# Nanobody variants against a Coprobacillaceae S1 RNA-binding domain-containing protein

The target is an S1 RNA-binding domain-containing protein from Coprobacillaceae.

Target sequence: MEHRVKVGDIIDVTITGIQPYGAFASLPDHSSGLIHISEISDKFVRSVESFVHVGESIRVKVIDIDEVTHQAKLSLKAMHSAKESTKRA

Starting nanobody, numbered sequentially along the chain: QVQLVESGGGLVQPGGSLRLSCAASRSIFRRSIMGWYRQAPGKERESVASHLRDGSTWYADSVKGRFTISRDNAKNTVYLQMNSLKPEDTAVYYCTTVLTRTQEQSWGQGTQVTVSS

Here is the predicted structure of the unmutated complex.
């Protein structure tokens, strides 16, 4: 399989877990990713759970991939302006 | 099998400092987000600080500016420097790991911190 996600890709991911520092996600290539709290919005985000929920599908940009763990670093703010909470599942 | 060993707890006066340590096995340490939680008697366990693999950190509002989390990759150890301690920081402090690929979370046995005048 070489449908691996690459930096710059825009993909839909499924939220699999919420932590104070960000949201974990499952990617189409079976890898995992993290949306860090700083990547949710250009404006201050007090809590991750105000923006995303487990089970939700959300469109994000891949901004980095960890060479050791292969976890993708994902950005929601790269897709949308900070004033919009664009995921309303 | 996860092996997280906390140390550095104890009794300290208000305004004092403590440094907590948590040693992990090499393979778990290098694949994990490392963090600290605490639980005071009769209260829910709360996240205190996290150190992500990209070097970024997160802190609870109640400890920002007073606590610092750091990693030593050579020693497979994460630290929590706790300054300006207050009685409300009294709790059992737990080291925790989250494996970044699977999200599996593991916990140490805990170390008691008591801040008492």
């Amino acid at each position: 399989m070489e449908h691996r996600v690459k930096v710059g890709d825009i993909i839909d991911v499924t939220i699999t877990g919420i932590q104070p520092y960000g949201a974990f996600a499952s990617l189409p290539d079976h890898s995992s990713g993290l949306i860090h709290i700083s990547e949710i919005s250009d404006k201050f985000v007090r809590s991750v759970e105000s923006f995303v929920h487990v089970g939700e599908s959300i469109r994000v940009k891949v901004i980095d991939i960890d060479e050791v763990t292969h976890q993708a670093k994902l950005s929601l703010k790269a897709m949308h302006s900070a004033k919009e909470s664009t995921k309303r599942a | 099998q996860v092996q997280l060993v906390e140390s550095g707890g104890g009794l300290v006066q208000p305004g004092g400092s403590l440094r907590l340590s948590c040693a992990a096995s090499r393979s778990i340490f290098r694949r994990s987000i490392m963090g600290w939680y605490r639980q005071a008697p009769g209260k829910e366990r709360e996240s205190v600080a996290s150190h992500l693999r990209d070097g970024s950190t997160w802190y609870a509002d109640s400890v920002k500016g007073r606590f610092t989390i750091s990693r030593d990759n050579a020693k497979n150890t994460v630290y929590l420097q706790m300054n300006s301690l207050k009685p409300e920081d009294t709790a059992v402090y737990y080291c925790t790991t989250v494996l970044t690929r699977t999200q599996e979370q593991s916990w140490g046995q805990g170390t008691q911190v008591t801040v008492s005048s």

All structures and binding effects here are model predictions, and experiments might show otherwise.

## Asp54Ile + Trp58Val + Gln103Met + Gln105His

This variant ranked far lower than the starting design and could not be placed reliably on the target. In the binder's CDR2, Asp54 had formed a salt bridge with target Lys73, while Trp58 had lain against target Pro20 and Tyr21 and hydrogen-bonded to the Pro20 backbone. In CDR3, Gln103 had hydrogen-bonded to target Thr16 and touched Phe24, and Gln105 had only grazed target Gln19. Isoleucine and valine lack the polar groups for those CDR2 bonds, but no single mutation could be blamed.

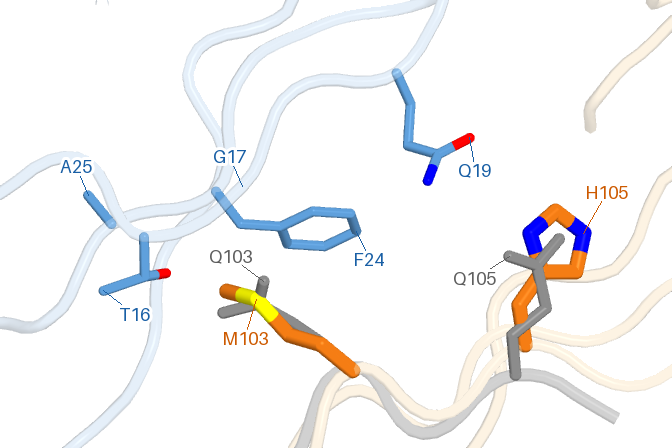
Gln103Met and Gln105His near target Thr16, Gln19 and Phe24, with old side chains gray, new ones orange and target residues blue. Throughout, dashed lines are the polar contacts of just the one model drawn; the discussion ignores those that don't recur across predictions.

## Ile33Phe + Arg53Ile + Arg101Thr + Gln103Leu

Predicted binding was far worse with these four mutations, and no dependable complex emerged. Binder Ile33, in CDR1, had rested against target Tyr21 and Phe24, where a phenyl ring may have been too bulky. The variant also removed the charge that paired binder Arg53 with target Asp66, and the Gln103 amide that bonded to target Thr16. Binder Arg101 had scarcely reached target Ser32.

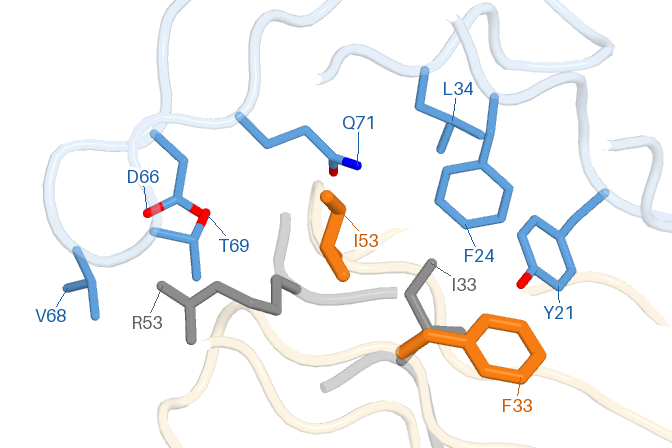
Arg53Ile and Ile33Phe, overlaid on the earlier design's pose, with target Tyr21, Phe24, Asp66 and Val68.

## Gln103Glu

Gln103Glu alone ranked far lower than the starting design, leaving the binding mode uncertain. Glutamate has nearly the shape of glutamine, but it is charged and cannot donate a side-chain hydrogen bond. The site beside target Thr16 and Phe24 may need a donor, or may tolerate a negative charge poorly.

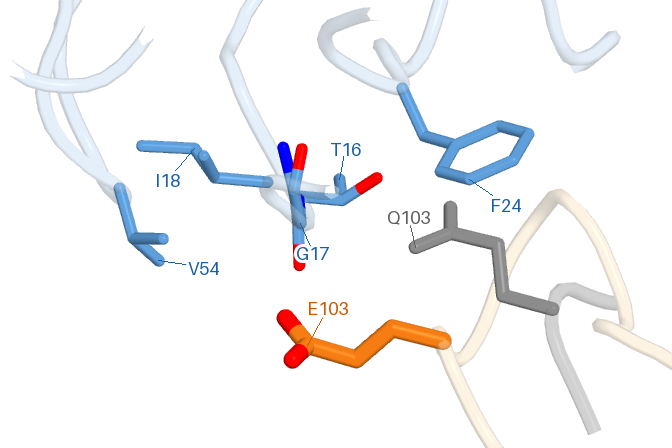
Gln103Glu beside target Thr16, Gly17 and Phe24.

## Ile33Val + Ser56Asp + Thr100Val + Arg101Asp

This variant ranked higher and became the best design so far. Binder Val33 kept the contacts with target Tyr21 and Phe24. Where binder Ser56 had only brushed target His36, Asp56 sat against it and formed a salt bridge with target Lys73.

In CDR3, Val100 lost the backbone hydrogen bonds that Thr100 had made to target Ser32 and Gln71, but fitted against Phe24, Ser32, Gly33 and Gln71. Binder Asp101 now hydrogen-bonded to target Ser32 and Gln71. Elsewhere, binder Arg30 gained a salt bridge with target Asp66, and binder Arg53 left target Thr69. Better charge pairing and closer CDR3 packing were both plausible contributors.

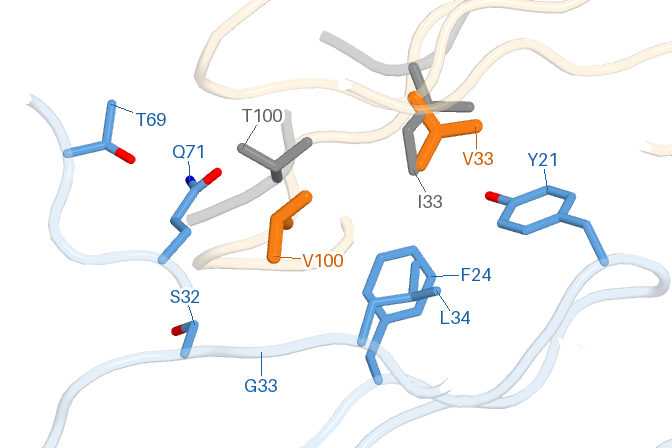
Thr100Val and Ile33Val among target Tyr21, Phe24, Ser32 and Gln71.

## Gln103Arg

Gln103Arg was predicted to bind worse than the best design so far. Like glutamine, arginine hydrogen-bonded to target Thr16 and touched Phe24, and it added a bond to the Thr16 backbone. However, binder Val33 lost contact with target Phe24. Hydrogen bonding was apparently not enough, perhaps because the longer, charged side chain disturbed nearby packing.

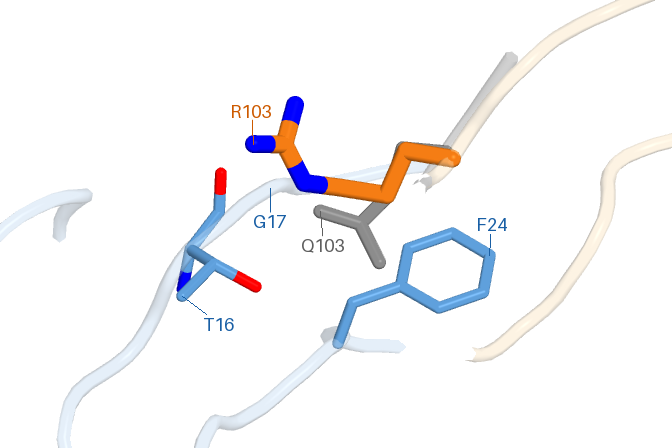
Gln103Arg with target Thr16, Gly17 and Phe24.

## Arg31Leu + Leu52Phe + Trp58Tyr + Val100Leu

Together these mutations ranked far lower, with no trustworthy placement on the target. Binder Arg31 had been marginal, near target Thr69 and Gln71, but Leu52 had nestled among target Tyr21, Leu34 and His36. Enlarging both Leu52 and Val100 may have crowded the interface, and replacing Trp58 removed the indole that had met target Pro20. These effects could not be separated.

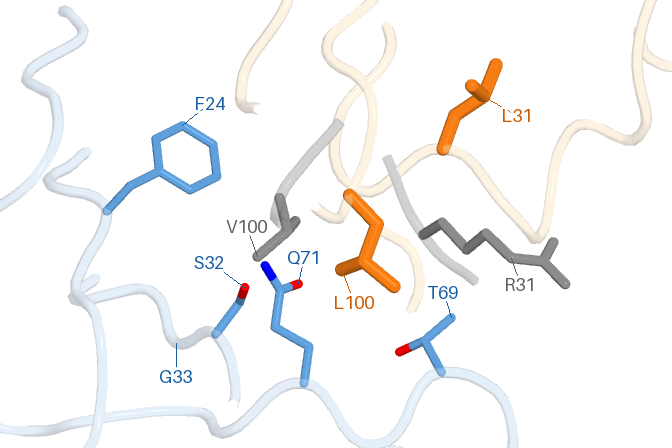
Val100Leu and Arg31Leu near target Phe24, Ser32, Thr69 and Gln71.

## Asp56Ser + Trp58Tyr + Val100Leu + Asp101Arg

This combination was predicted to bind far worse. Restoring binder Ser56 and Arg101 removed the salt bridge with target Lys73 and the Asp101 hydrogen bonds to target Ser32 and Gln71. Binder Tyr58 still lay against target Pro20 and Tyr21, but without the hydrogen bond, and binder Arg30 lost target Asp66. Binder Leu100 touched target Phe24 and Gln71 and made backbone bonds to Ser32 and Gln71, which seemingly did not offset the polar losses.

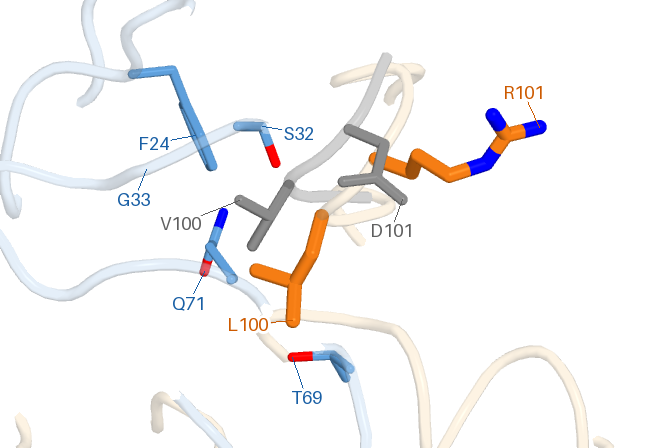
Val100Leu and Asp101Arg with target Phe24, Ser32 and Gln71.

## Ser50Lys

Ser50Lys ranked far lower and gave no well-defined complex. The small CDR2 serine had sat directly against target Tyr21. A long, charged lysine probably could not fit beside that ring.

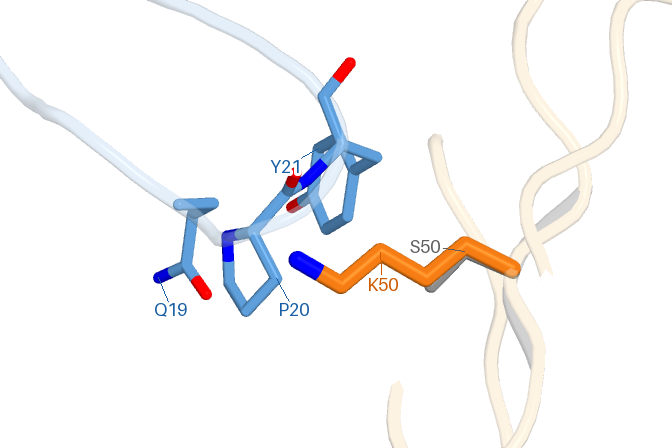
Ser50Lys, overlaid on the earlier design's pose, near target Gln19, Pro20 and Tyr21.

## Arg53Gly

Arg53Gly left the ranking about unchanged, so it was not carried forward. Binder Arg53 had formed salt bridges with target Asp64 and Asp66, whereas glycine made no lasting contact. Smaller packing changes occurred at binder Arg30, Asp56 and Gln103. The bridges appeared dispensable, possibly because pairing charges can gain little once the cost of displacing water is paid.

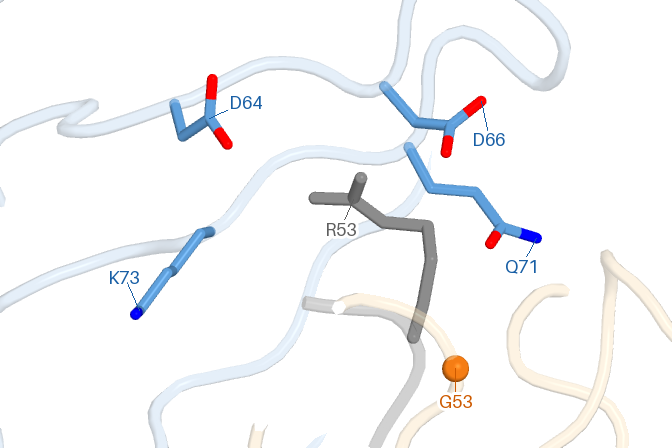
Arg53Gly near target Asp64, Asp66 and Lys73.

## Val33Met

With Val33Met, predicted binding was far worse and the binder's position became uncertain. Valine, like isoleucine before it, had fitted against target Tyr21 and Phe24. Methionine is also hydrophobic but reaches farther, which suggested that this spot needed a compact, branched side chain.

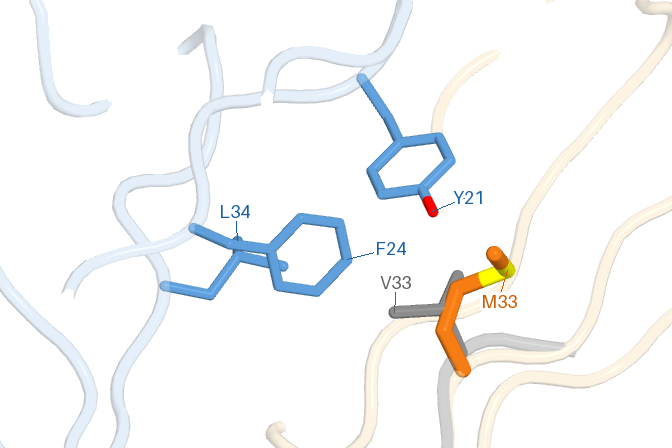
Val33Met, overlaid on the earlier design's pose, with target Tyr21, Phe24 and Leu34.

## Gln103Trp

Gln103Trp ranked far lower, and the variant could not be positioned with confidence. An indole might in principle stack with target Phe24, but it is probably too large and rigid to reproduce glutamine's bond to target Thr16. Every replacement tried alone here had fared worse than the neutral amide.

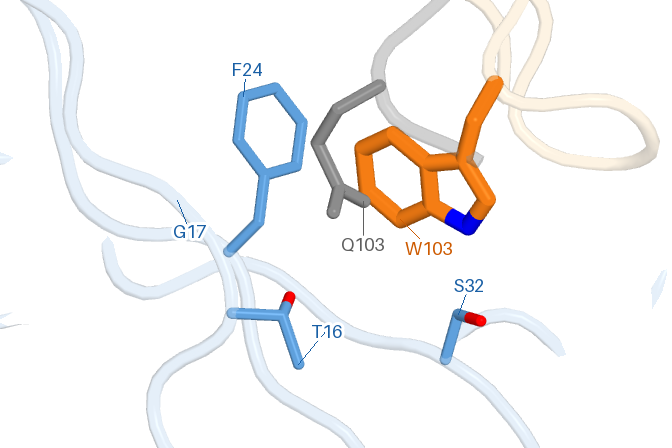
Gln103Trp, overlaid on the earlier design's pose, beside target Thr16 and Phe24.

## Arg31Tyr + Leu52Tyr + Val100Phe + Asp101Phe

These four aromatic substitutions were predicted to bind far worse, without a reliable binding mode. Rings replaced binder Leu52, next to target Tyr21, Leu34 and His36, and binder Val100, next to target Phe24. Phe101 could not make aspartate's side-chain bonds to target Ser32 and Gln71. Excess bulk was a likely cause, though it could not be traced to one position.

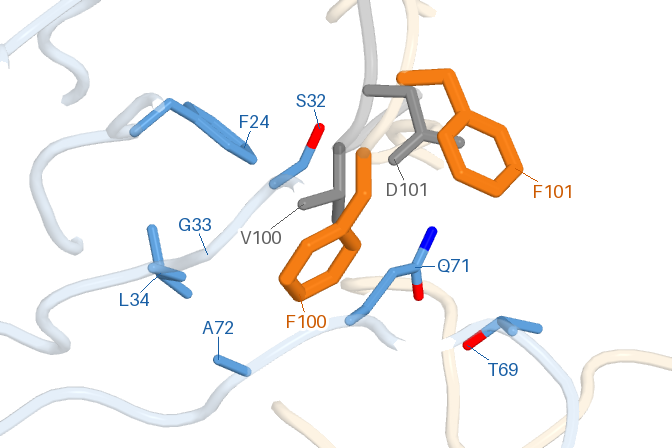
Val100Phe and Asp101Phe among target Phe24, Ser32, Thr69 and Gln71.

## Ser50Asn

Ser50Asn ranked far lower, with no convincing complex. Asparagine is neutral and only modestly larger than serine. Taken with the lysine result, this suggested very little spare room against target Tyr21.

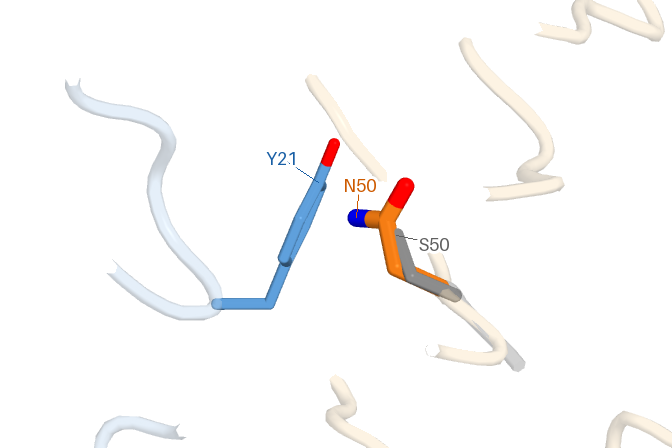
Ser50Asn, overlaid on the earlier design's pose, next to target Tyr21.

## Asp54Ser

Asp54Ser was predicted to bind better and became the best design so far. Binder Asp54 had formed a salt bridge with target Lys73, which serine hardly reached. Binder Asp56 already paired with that lysine, so a second acid may have been redundant.

Contacts also shifted elsewhere. Binder Val100 gained a backbone hydrogen bond to target Ser32 and touched Thr69, and framework Ser47 met target Pro20. Meanwhile binder Arg30 lost target Asp66, and binder Val33 lost target Phe24. The gain may have come from this resettling.

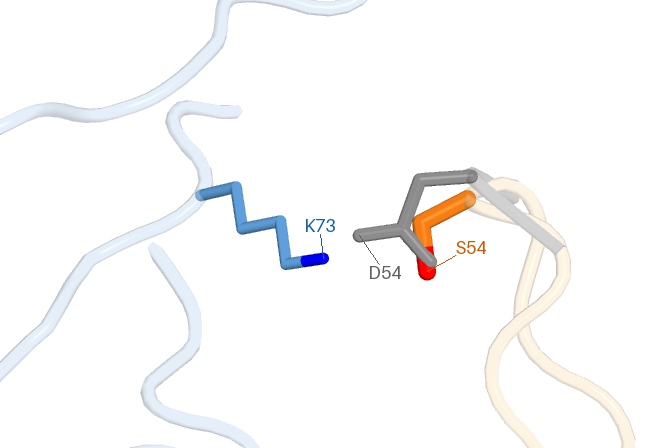
Asp54Ser beside target Lys73.

## Val98Ala

Val98Ala ranked far lower than the best design so far, and its placement was unreliable. The CDR3 valine had leaned on target Phe24. Trimming it to a methyl group probably left a gap against that ring.

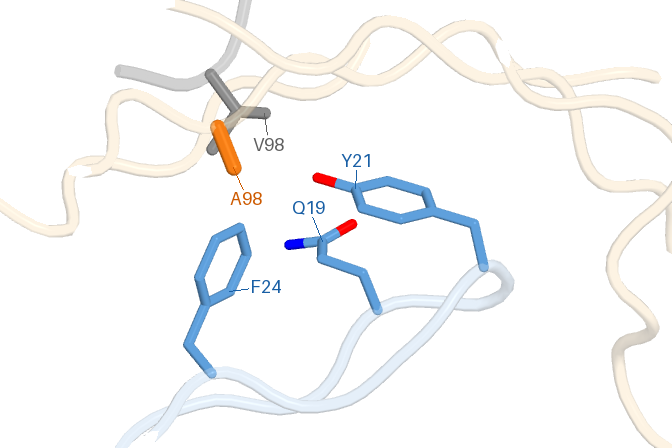
Val98Ala near target Gln19, Tyr21 and Phe24.

## Trp58Val

Trp58Val on its own was predicted to bind far worse and yielded no dependable complex. Tryptophan had spanned target Pro20, Tyr21 and Ile37 while hydrogen-bonding to the Pro20 backbone. Valine offers neither the broad surface nor a side-chain donor, so this loss may also have contributed to the first variant's result.

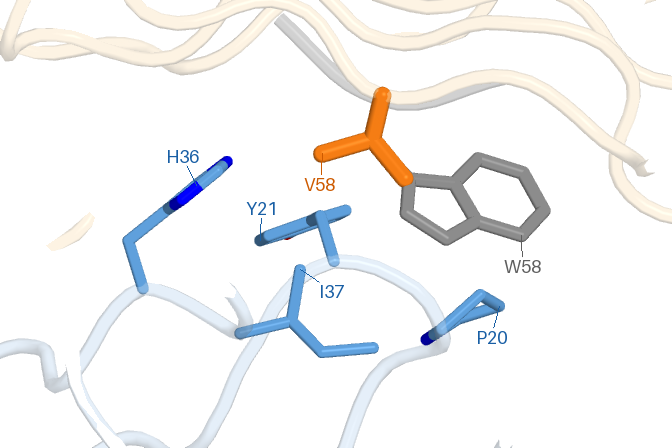
Trp58Val, overlaid on the earlier design's pose, with target Pro20, Tyr21, His36 and Ile37.

## Val98Thr

Val98Thr ranked higher and was carried forward as the best design so far. Threonine has valine's branched shape and kept the contact with target Phe24, presumably filling the space that alanine could not. No new hydrogen bond to the target appeared, so the contacts did not explain the improvement.

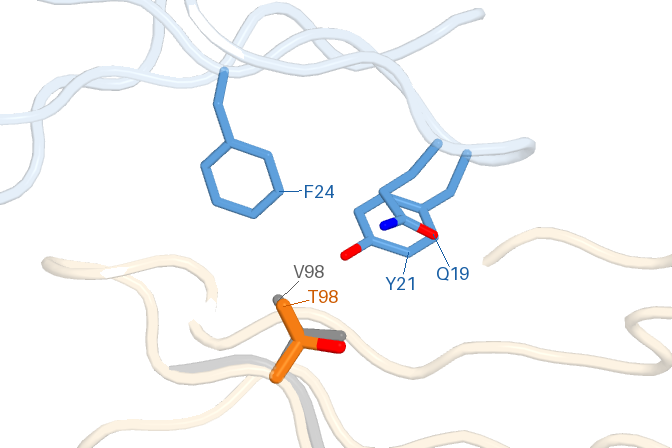
Val98Thr near target Gln19, Tyr21 and Phe24.

## Ser50Thr + Asp56Tyr + Thr57Asn + Val100Asp

This variant ranked far lower and could not be placed with any certainty. It enlarged binder Ser50 beside target Tyr21 and removed the acid that paired with target Lys73. It also replaced binder Thr57, whose backbone had hydrogen-bonded to target His36, and put a charge where Val100 had lain against target Thr69 and Gln71. Any of these could have contributed.

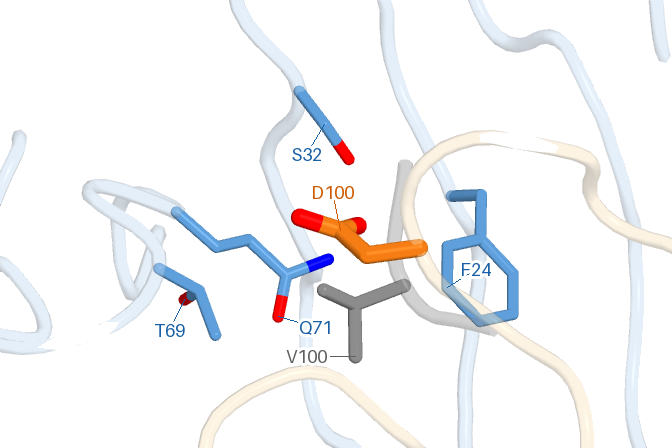
Val100Asp, overlaid on the earlier design's pose, with target Phe24, Ser32, Thr69 and Gln71.

## Val100Thr

Val100Thr, a return to the starting residue, was predicted to bind worse and was not kept. Threonine still touched target Gln71, but lost the Thr69 contact and the backbone bond to target Ser32. Binder Arg53 also shifted its packing from target Asp66 to Thr69. Since the two side chains have similar shapes, this position appeared to prefer the nonpolar one.

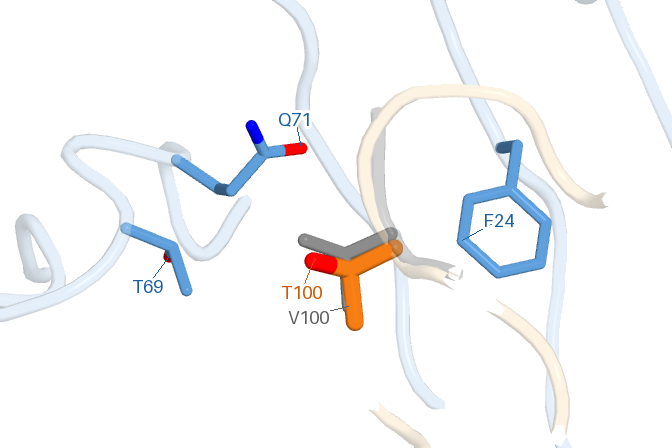
Val100Thr near target Phe24, Thr69 and Gln71.

## The final design and what the target wants

The best design overall carried Ile33Val + Asp54Ser + Ser56Asp + Val98Thr + Thr100Val + Arg101Asp. It ranked far higher than the starting design, with a confidently predicted interface.

Final sequence: QVQLVESGGGLVQPGGSLRLSCAASRSIFRRSVMGWYRQAPGKERESVASHLRSGDTWYADSVKGRFTISRDNAKNTVYLQMNSLKPEDTAVYYCTTTLVDTQEQSWGQGTQVTVSS

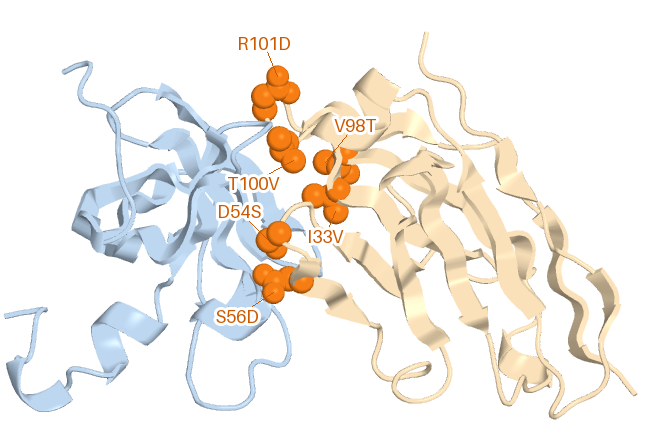
The final complex, with the target pale blue, the binder pale orange and side chains that differ from the start as orange spheres.

The predictions favored a close fit around target Pro20, Tyr21 and Phe24. On the binder, that meant tryptophan at 58 for its broad surface and hydrogen bond, a small serine at 50, and compact, branched residues at 33 and 98, with threonine preferred at 98. Neutral Gln103 suited target Thr16 and Phe24, and nonpolar Val100 suited target Thr69 and Gln71. Binder Leu52 lay among target Tyr21, Leu34 and His36, although it was never changed alone.

Charge pairing appeared to matter selectively. The favored design met target Lys73 with binder Asp56 and had serine at 54, while the binder's Arg53 salt bridges could be removed with little predicted effect. Asp56 and Asp101 were never tested singly, and Asp101 was not among the final contacts.

The predictions argued against longer side chains at binder positions 33 and 50, shrinking 58 or 98, charged or bulky replacements for Gln103, and adding several aromatic rings at once.